# Side-chain chemistry at the surface of an ArsR family regulator

This site on an ArsR family transcriptional regulator from Thermoprotei mixes aromatic and aliphatic side chains with charged ones, across helices, strands and loops. A binder has to cover the nonpolar surface without stranding polar groups, while holding its own fold together. Here the binder is a helical miniprotein of 69 residues. Every structure and binding outcome below is a computed prediction, with no measured affinity behind it.

Target sequence: MMDEVREIFAKEHFSEKHKIMADILRVLCLTYGRLWLSELVGEVNAFRRTLGEFEELSFDKALKSIEELEKMGIVSSERRIRSSFISKSGIPDILVNLNNRSSVLTVVFSDEKYVRYIRLREKAFRELKK

Starting binder: DKEELAAEIREILRKFLARFGDRGDKDAAPRSPAFFDLKQQLLKFFREQDDDDLVELVKDVFREFIFKQ

The predicted pose of the binder on its target:
Amino acid sequence: MMDEVREIFAKEHFSEKHKIMADILRVLCLTYGRLWLSELVGEVNAFRRTLGEFEELSFDKALKSIEELEKMGIVSSERRIRSSFISKSGIPDILVNLNNRSSVLTVVFSDEKYVRYIRLREKAFRELKK
Amino acid sequence: DKEELAAEIREILRKFLARFGDRGDKDAAPRSPAFFDLKQQLLKFFREQDDDDLVELVKDVFREFIFKQ
């Protein structure tokens, strides 16, 4: 598991597929290892925007990258019903989970983009608190 | 006007928190990149208009969700 995760981050500068997979793993770690598939593209794009990157991830590319992460055994998908203000019975969605959050975190903790994002967020929280 | 804007922001945040509650991770909501980006975009928008009262309003609404739960 950790070796496959390290390979994704090693290859992200040479492959769009690996860049997308790396960003997905970063935002999953930021959200405690779980994200609705319907939200995942927005979370990656918000992460990118905060770091000054404006290339937007499309849903089709996100889906392909999730399928690859599932094939590698890093994430799994679960069909679930989530709350919706539009439908009282809820909306069907897919919950994407990290299979081994601690193993992924061990790699992601030292990742340059992840560390930079955490520093920006912590600075903003300190400024908001005062 | 300010009260209507605050109510709209609170409603957006309430809907956002509901999605995190459904997955059992409501503490994760303030840590979400999308949540953080929304805050930063709203603050930027009102700062560019030199509206210090609306900037402070946005901050107060987000303080409510981040620090008071």
């Amino acid at each position: 598991m950790m070796d496959e995760v390290r390979e994704i981050f090693a290859k992200e500068h040479f492959s769009e597929k690996h860049k997308i997979m790396a960003d997905i793993l970063r935002v999953l770690c930021l959200t405690y290892g779980r994200l609705w598939l319907s939200e995942l593209v927005g979370e990656v794009n918000a992460f990118r925007r905060t770091l000054g990157e404006f290339e937007e991830l499309s849903f089709d590319k996100a889906l392909k990258s999730i399928e690859e992460l599932e094939k590698m055994g890093i994430v799994s998908s679960e069909r679930r019903i989530r709350s919706s203000f539009i439908s009282k019975s809820g909306i069907p969605d897919i919950l994407v989970n990290l299979n081994n959050r601690s193993s992924v975190l061990t790699v992601v903790f030292s990742d340059e983009k992840y560390v930079r994002y955490i520093r920006l967020r912590e600075k903003a929280f300190r400024e908001l608190k005062k | 006007d300010k009260e209507e804007l605050a109510a709209e922001i609170r409603e957006i945040l309430r809907k956002f928190l509901a999605r995190f509650g459904d997955r059992g991770d409501k503490d994760a909501a303030p840590r979400s990149p999308a949540f953080f980006d929304l805050k930063q975009q709203l603050l930027k928008f009102f700062r560019e208009q030199d509206d210090d009262d609306l900037v402070e309003l946005v901050k107060d609404v987000f303080r409510e969700f981040i620090f008071k739960q």

Each candidate makes substitutions in the incumbent, the best binder so far, and is compared with it.

## Arg63→Val

Arg63→Val leaves predicted binding about the same. In the binder's fourth helix, arginine lies against target Leu128 and hydrogen-bonds to its backbone. Valine keeps only the nonpolar contact, suggesting that the bond is dispensable. The starting design remains the incumbent.

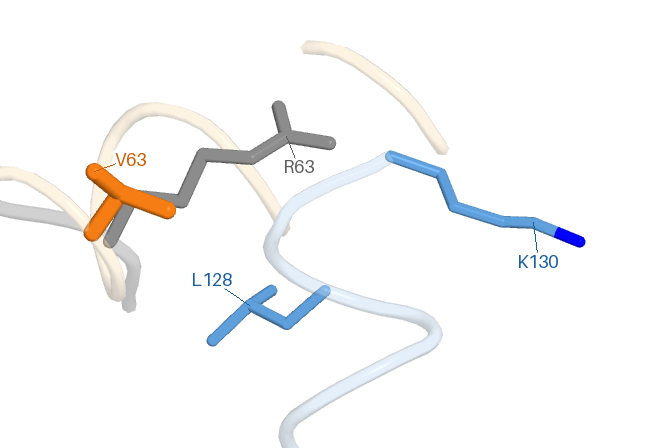
Arg63→Val near target Leu128 and Lys130, with the old side chain gray, the new one orange and target residues blue. Each close-up shows one of several predicted models, with close polar atoms joined by dashes; the description keeps to bonds found in a majority of the models.

## Ser32→Thr / Asp37→Leu / Phe62→Tyr

With Ser32→Thr / Asp37→Leu / Phe62→Tyr, the binder is predicted to bind far worse and cannot be placed reliably. In the incumbent, Ser32 hydrogen-bonds to target Glu43, Asp37 pairs with target Arg49, and Phe62 grazes target Leu128. Leucine cannot form that salt bridge, but any of the substitutions could be responsible.

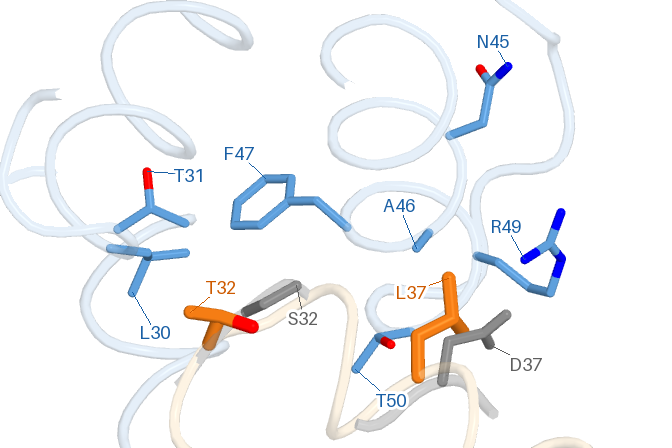
Asp37→Leu and Ser32→Thr, laid onto the incumbent's pose near target Thr31, Ala46, Phe47 and Arg49.

## Lys15→Tyr / Arg31→Trp / Phe36→Ile

Lys15→Tyr / Arg31→Trp / Phe36→Ile brings a large predicted loss, with no trustworthy arrangement of the complex. Originally, binder Lys15 meets target Phe85, binder Arg31 meets target Tyr32 and Arg121, and binder Phe36 rests on target Thr50, Arg121 and Ala124. Branched isoleucine may fill the ring's space poorly, though its effect is not isolated.

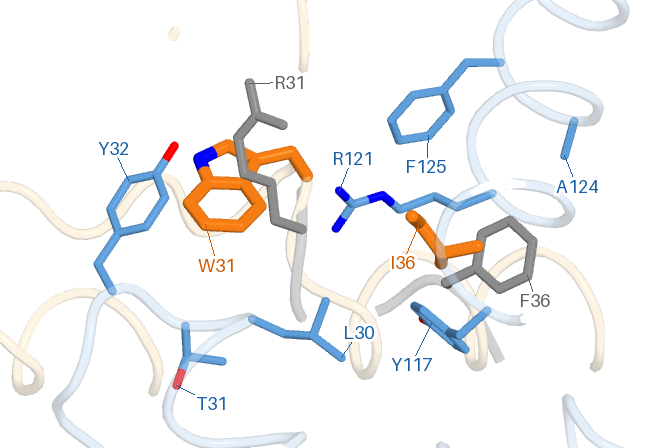
Arg31→Trp and Phe36→Ile, laid onto the incumbent's pose near target Tyr32, Tyr117, Arg121 and Phe125.

## Arg19→Lys

Arg19→Lys makes no appreciable predicted difference and is not kept. At this first-helix position, both residues form a salt bridge with target Glu39 and a backbone hydrogen bond to target Trp36. Both also put positive charge near target Arg82, so the electrostatic compromise persists.

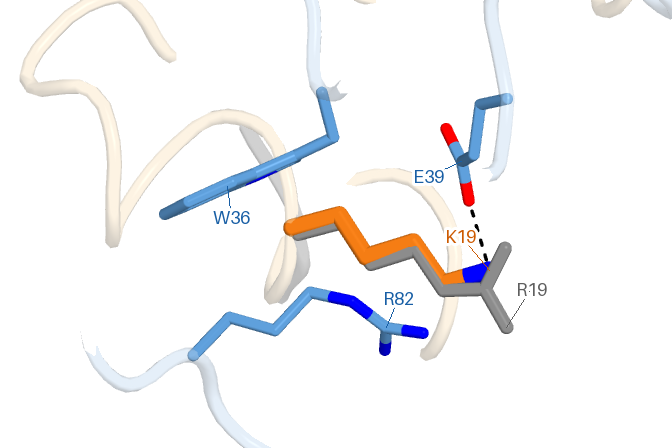
Arg19→Lys beside target Trp36, Glu39 and Arg82.

## Lys39→Leu

The Lys39→Leu candidate is predicted to bind more tightly and becomes the incumbent. Lysine in the third helix lies against target Leu128; leucine only brushes that residue and target Phe125, while binder Phe67 gains contact with Phe125. Leucine's own contacts explain little. Removing a charge from these nonpolar surroundings, or improving the binder's internal packing, may be the benefit.

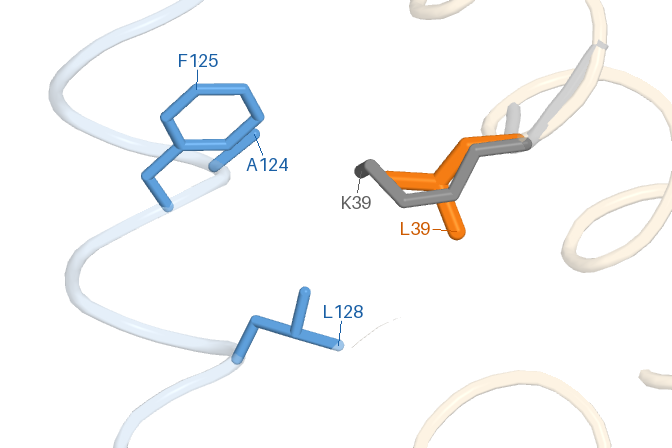
Lys39→Leu near target Ala124, Phe125 and Leu128.

## Asp22→Glu / Glu64→Asp / Ile66→Val

Predicted binding holds level with Asp22→Glu / Glu64→Asp / Ile66→Val, so the incumbent stays. Glutamate preserves the aspartate's contact with target Arg82 and hydrogen bonds to target Ser83. Binder position 64 has no lasting contact either way, and valine retains target Phe125 while adding Leu128. Each substitution conserves its chemical class, which may explain the tolerance.

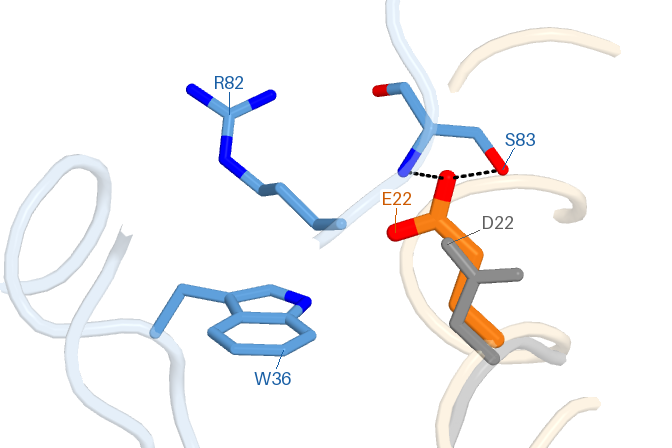
Asp22→Glu beside target Trp36, Arg82 and Ser83.

## Phe20→Val / Asp25→Glu / Gln40→Pro

Phe20→Val / Asp25→Glu / Gln40→Pro is far inferior by the score. Valine loses the ring's contact with target Thr31, and glutamate trades a salt bridge with target Arg34 for contact with target Tyr32. Proline gives up a faint touch on target Ala124 and may distort the third helix. Their separate costs are unknown.

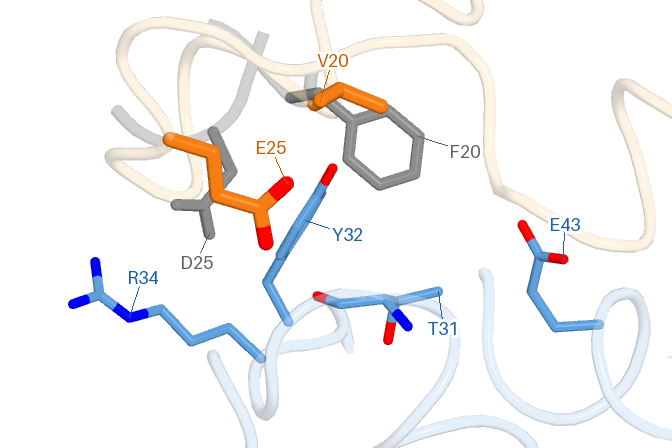
Asp25→Glu and Phe20→Val near target Thr31, Tyr32, Arg34 and Glu43.

## Ala34→Lys

Ala34→Lys yields neither a predicted gain nor a loss and is set aside. Early in the third helix, lysine keeps alanine's backbone hydrogen bond to target Glu43, adds a salt bridge to target Glu39, and lies along the target's Gly42, Glu43 and Ala46. The cost of desolvating and ordering a flexible side chain may cancel these additions.

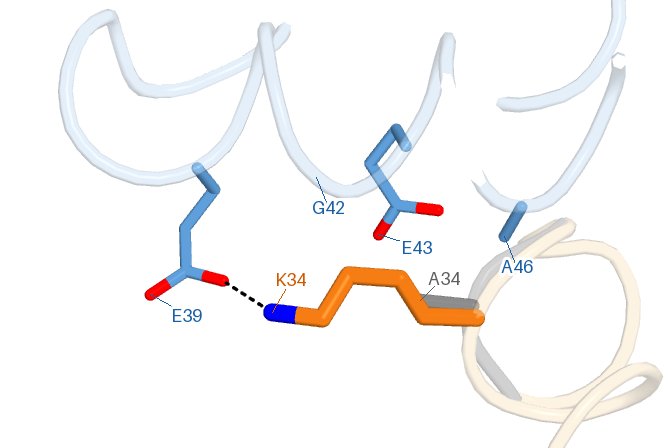
Ala34→Lys among target Glu39, Gly42, Glu43 and Ala46.

## Phe62→Asp

The binder carrying Phe62→Asp is predicted to bind much more weakly. Aspartate actually makes fuller contact with target Leu128 than the ring does, but distant interactions disappear: binder Arg19 with target Trp36, and binder Phe20 with target Thr31. This suggests that Phe62 supports the binder's fold from the fourth helix, a role a carboxylate fills poorly.

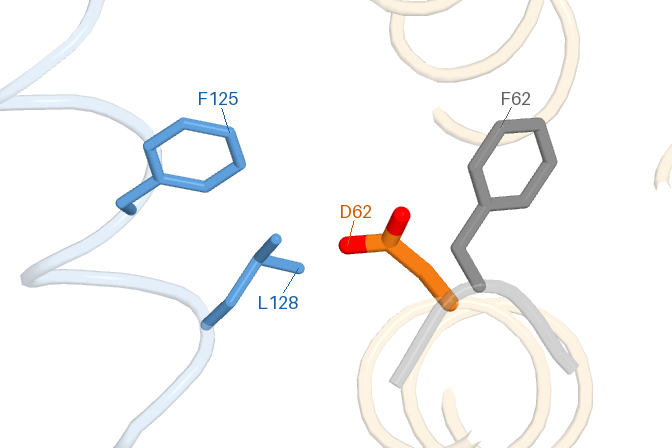
Phe62→Asp near target Phe125 and Leu128.

## Ile66→Phe

Ile66→Phe gives a predicted loss. Both side chains meet target Phe125 from the binder's last helix, but neighbouring binder Phe67 now loses its contact there. The larger ring may crowd this patch.

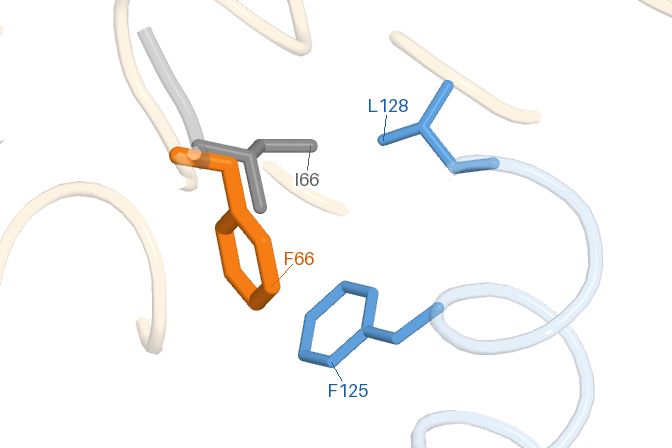
Ile66→Phe beside target Phe125 and Leu128.

## Arg19→Asn / Lys59→Asn / Ile66→Met

Together, Arg19→Asn / Lys59→Asn / Ile66→Met is predicted to bind worse. Asn19 keeps the backbone bond to target Trp36 but loses both packing and charge pairing with target Glu39, which binder Arg23 now pairs with. Asn59 still meets target Leu128. Met66 reaches target Phe125 and Leu128, while binder Phe67 leaves Phe125. Shortening position 19 and lengthening position 66 are both plausible causes.

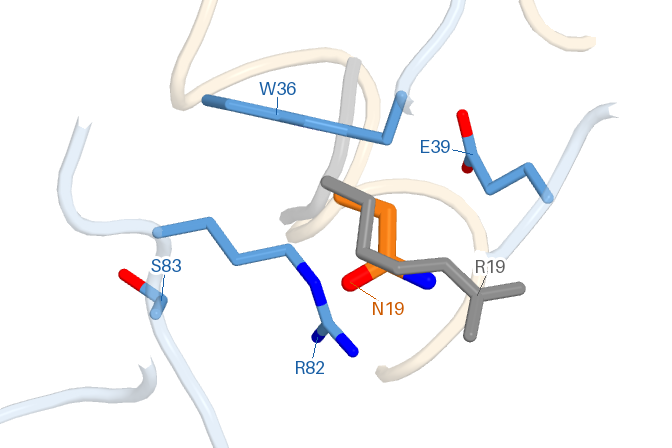
Arg19→Asn near target Trp36, Glu39, Arg82 and Ser83.

## Arg19→Met / Arg31→Tyr / Arg63→Lys

Arg19→Met / Arg31→Tyr / Arg63→Lys produces a predicted gain, and all three carry forward in the new incumbent. Methionine surrenders the salt bridge but lies against the target's Glu39 and Arg82, keeping the backbone bond to Trp36. Tyrosine, in the second helix, exchanges a hydrogen bond to target Tyr32 for contact with target Phe125, and stays against target Arg121 without a like charge. Lysine reproduces arginine's interactions with target Leu128. Neutral side chains beside the target's arginines plausibly help, though no substitution can be credited individually.

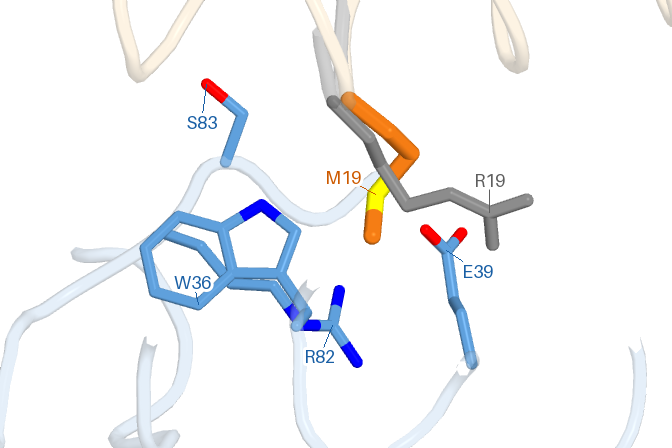
Arg19→Met among target Trp36, Glu39, Arg82 and Ser83.

## Ala34→Lys with Met19 present

On this incumbent, Ala34→Lys leaves predicted binding essentially unchanged and is not adopted. Lysine again adds packing along the target helix and a salt bridge to target Glu39. Even with binder Arg19 gone, pairing with that glutamate offers no evident advantage.

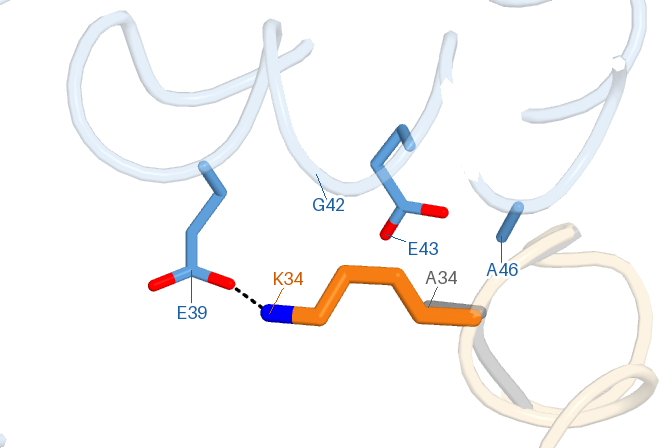
Ala34→Lys beside target Glu39, Gly42, Glu43 and Ala46.

## Pro30→Ile

Pro30→Ile ties with the incumbent by the score and is not retained. Either residue in the second helix only skims target Phe125. Binder Phe67 loses its contact with Phe125 here too, so that loss need not mean weaker predicted binding.

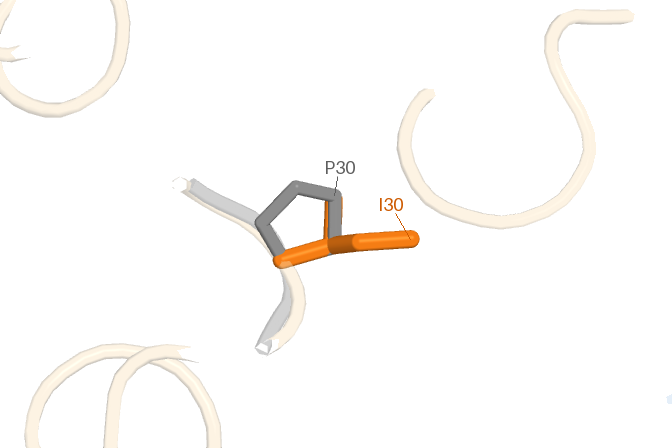
Pro30→Ile, with no target residue near enough to be drawn.

## Glu8→Tyr / Ala28→Val / Ala34→Lys

For Glu8→Tyr / Ala28→Val / Ala34→Lys, the prediction is weaker binding. Binder position 8 makes no persistent contact, valine meets target Thr31 and Tyr32 as alanine does, and lysine pairs with target Glu39. Binder Met19 loses target Arg82, and binder Pro33 loses target Tyr117. Since Ala34→Lys alone is neutral, the other substitutions are likelier causes, perhaps through valine's bulk shifting the fit.

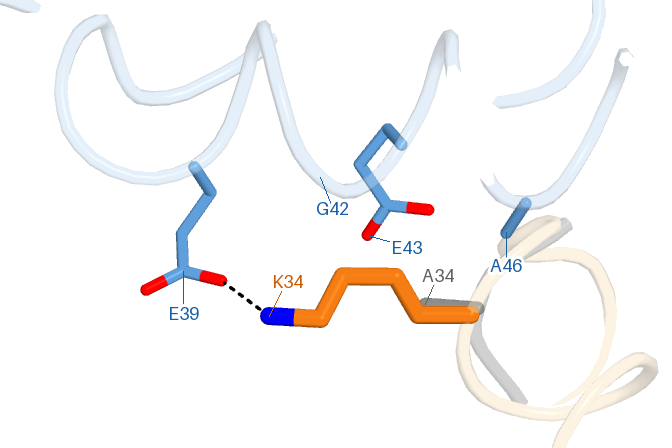
Ala34→Lys near target Glu39, Gly42, Glu43 and Ala46.

## Arg23→Pro / Asp25→Glu / Tyr31→Pro

A large predicted loss follows Arg23→Pro / Asp25→Glu / Tyr31→Pro. Binder Arg23 hydrogen-bonds with target Arg34 and lies against the target's Leu35 and Leu95; proline, short and lacking an amide hydrogen, keeps none of this. Glu25 retains the salt bridge to target Arg34, while Pro31 keeps target Phe125 and meets target Arg121 through a backbone hydrogen bond. Binder Lys15 and Met19 also lose contacts, suggesting that the first helix comes loose, although either proline could contribute.

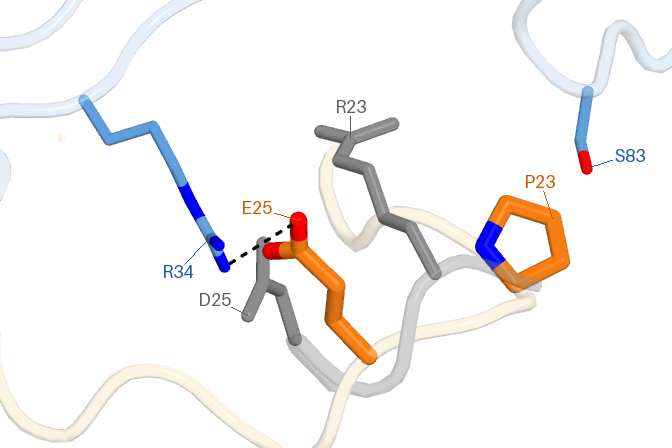
Arg23→Pro and Asp25→Glu near target Arg34 and Ser83, with the old binder laid onto the new pose.

## Lys15→Ala

Trimming the first helix's side chain by Lys15→Ala has little predicted effect, and the incumbent stands. Alanine still touches target Phe85, so lysine's length and charge appear unnecessary.

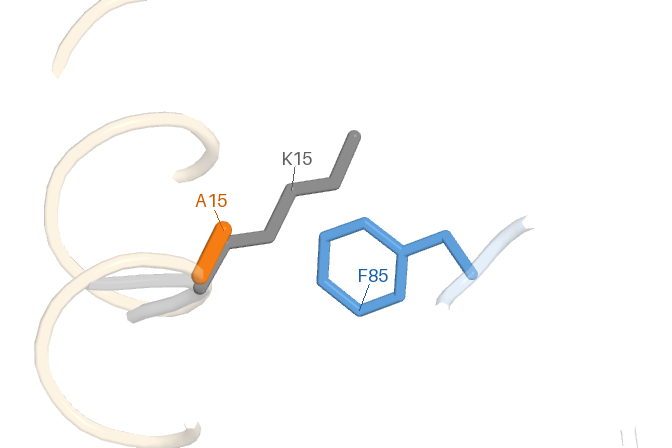
Lys15→Ala beside target Phe85.

## Asp1→Ser / Ala34→Lys / Phe36→Leu

Asp1→Ser / Ala34→Lys / Phe36→Leu is inferior by the score. The binder's first residue has no stable target contact, and lysine adds its usual salt bridge to target Glu39. Binder Phe36 spans the target's Thr50, Tyr117, Arg121, Ala124 and Phe125, whereas leucine reaches only Tyr117 and Arg121. That reduced coverage is the likeliest explanation, though it is not tested alone.

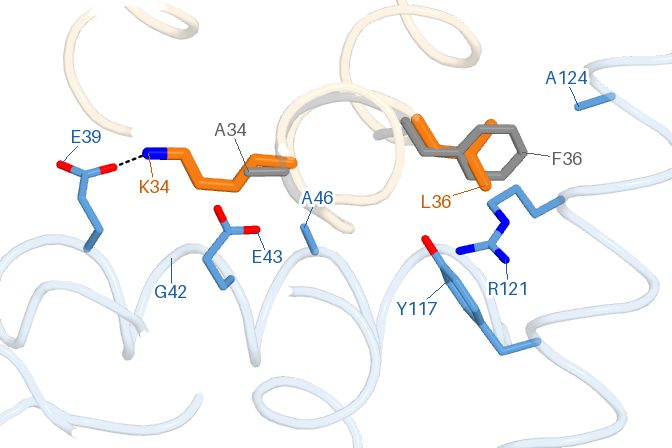
Phe36→Leu and Ala34→Lys near target Glu39, Glu43, Tyr117, Arg121 and Ala124.

## Phe16→Arg / Asp22→Gln / Leu39→Trp

With Phe16→Arg / Asp22→Gln / Leu39→Trp, the candidate is predicted to bind far more weakly. Arginine loses a marginal contact with target Glu43 and may disturb the binder's core. Glutamine keeps a hydrogen bond to the backbone of target Ser83, but loses the other Ser83 bond and contact with target Arg82. Tryptophan covers the target's Ala124, Phe125 and Leu128 as binder Phe36 and Phe67 lose Phe125, possibly through crowding. The blame cannot be divided.

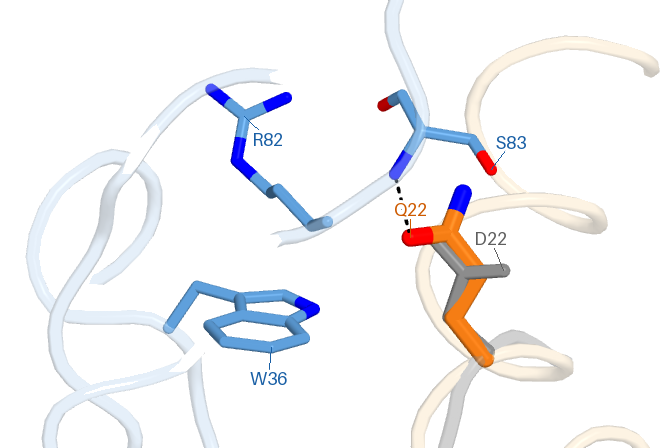
Asp22→Gln near target Trp36, Arg82 and Ser83.

## What the target asks of a binder

The best design carries Arg19→Met / Arg31→Tyr / Lys39→Leu / Arg63→Lys. It is predicted to bind far better than the start, with a confidently modelled interface.

Final binder: DKEELAAEIREILRKFLAMFGDRGDKDAAPYSPAFFDLLQQLLKFFREQDDDDLVELVKDVFKEFIFKQ

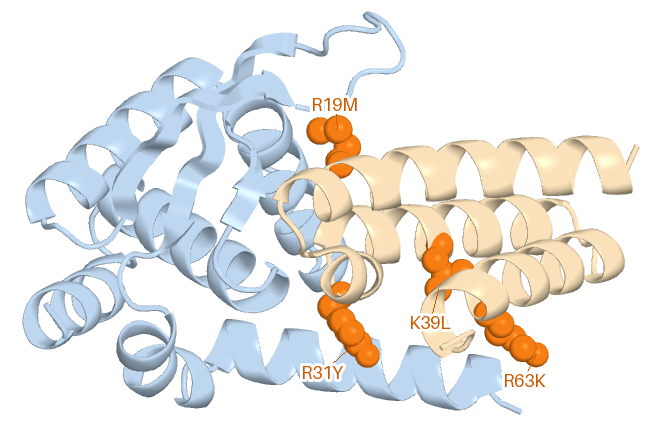
The final complex, with the target pale blue, the binder pale orange and side chains that differ from the start as orange spheres.

The predictions favor a nonpolar centre, with binder Pro33 among the target's Val27, Leu30, Phe47 and Tyr117, and the ring of binder Phe36 spanning target Thr50 to Phe125. Beside target Phe125 and Leu128, they favor moderate aliphatic side chains at binder positions 39 and 66, with Phe67 alongside and Phe62 apparently supporting the fold.

The favored designs also keep their polar partners: an acid at binder position 22 by target Arg82 and Ser83, binder Arg23 and Asp25 at target Arg34, binder Ser32 at target Glu43, and binder Asp37 at target Arg49. Neutral Met19 and Tyr31 appear to suit the target's nearby arginines. Evidence for these choices comes from combined substitutions, whereas single ones show latitude at binder positions 15, 30, 34 and 63.

The predictions argue against charge at binder positions 39 and 62, extra bulk at 66 and, less directly, new helical prolines or a smaller residue at 36. An added salt bridge alone does not ensure a predicted gain.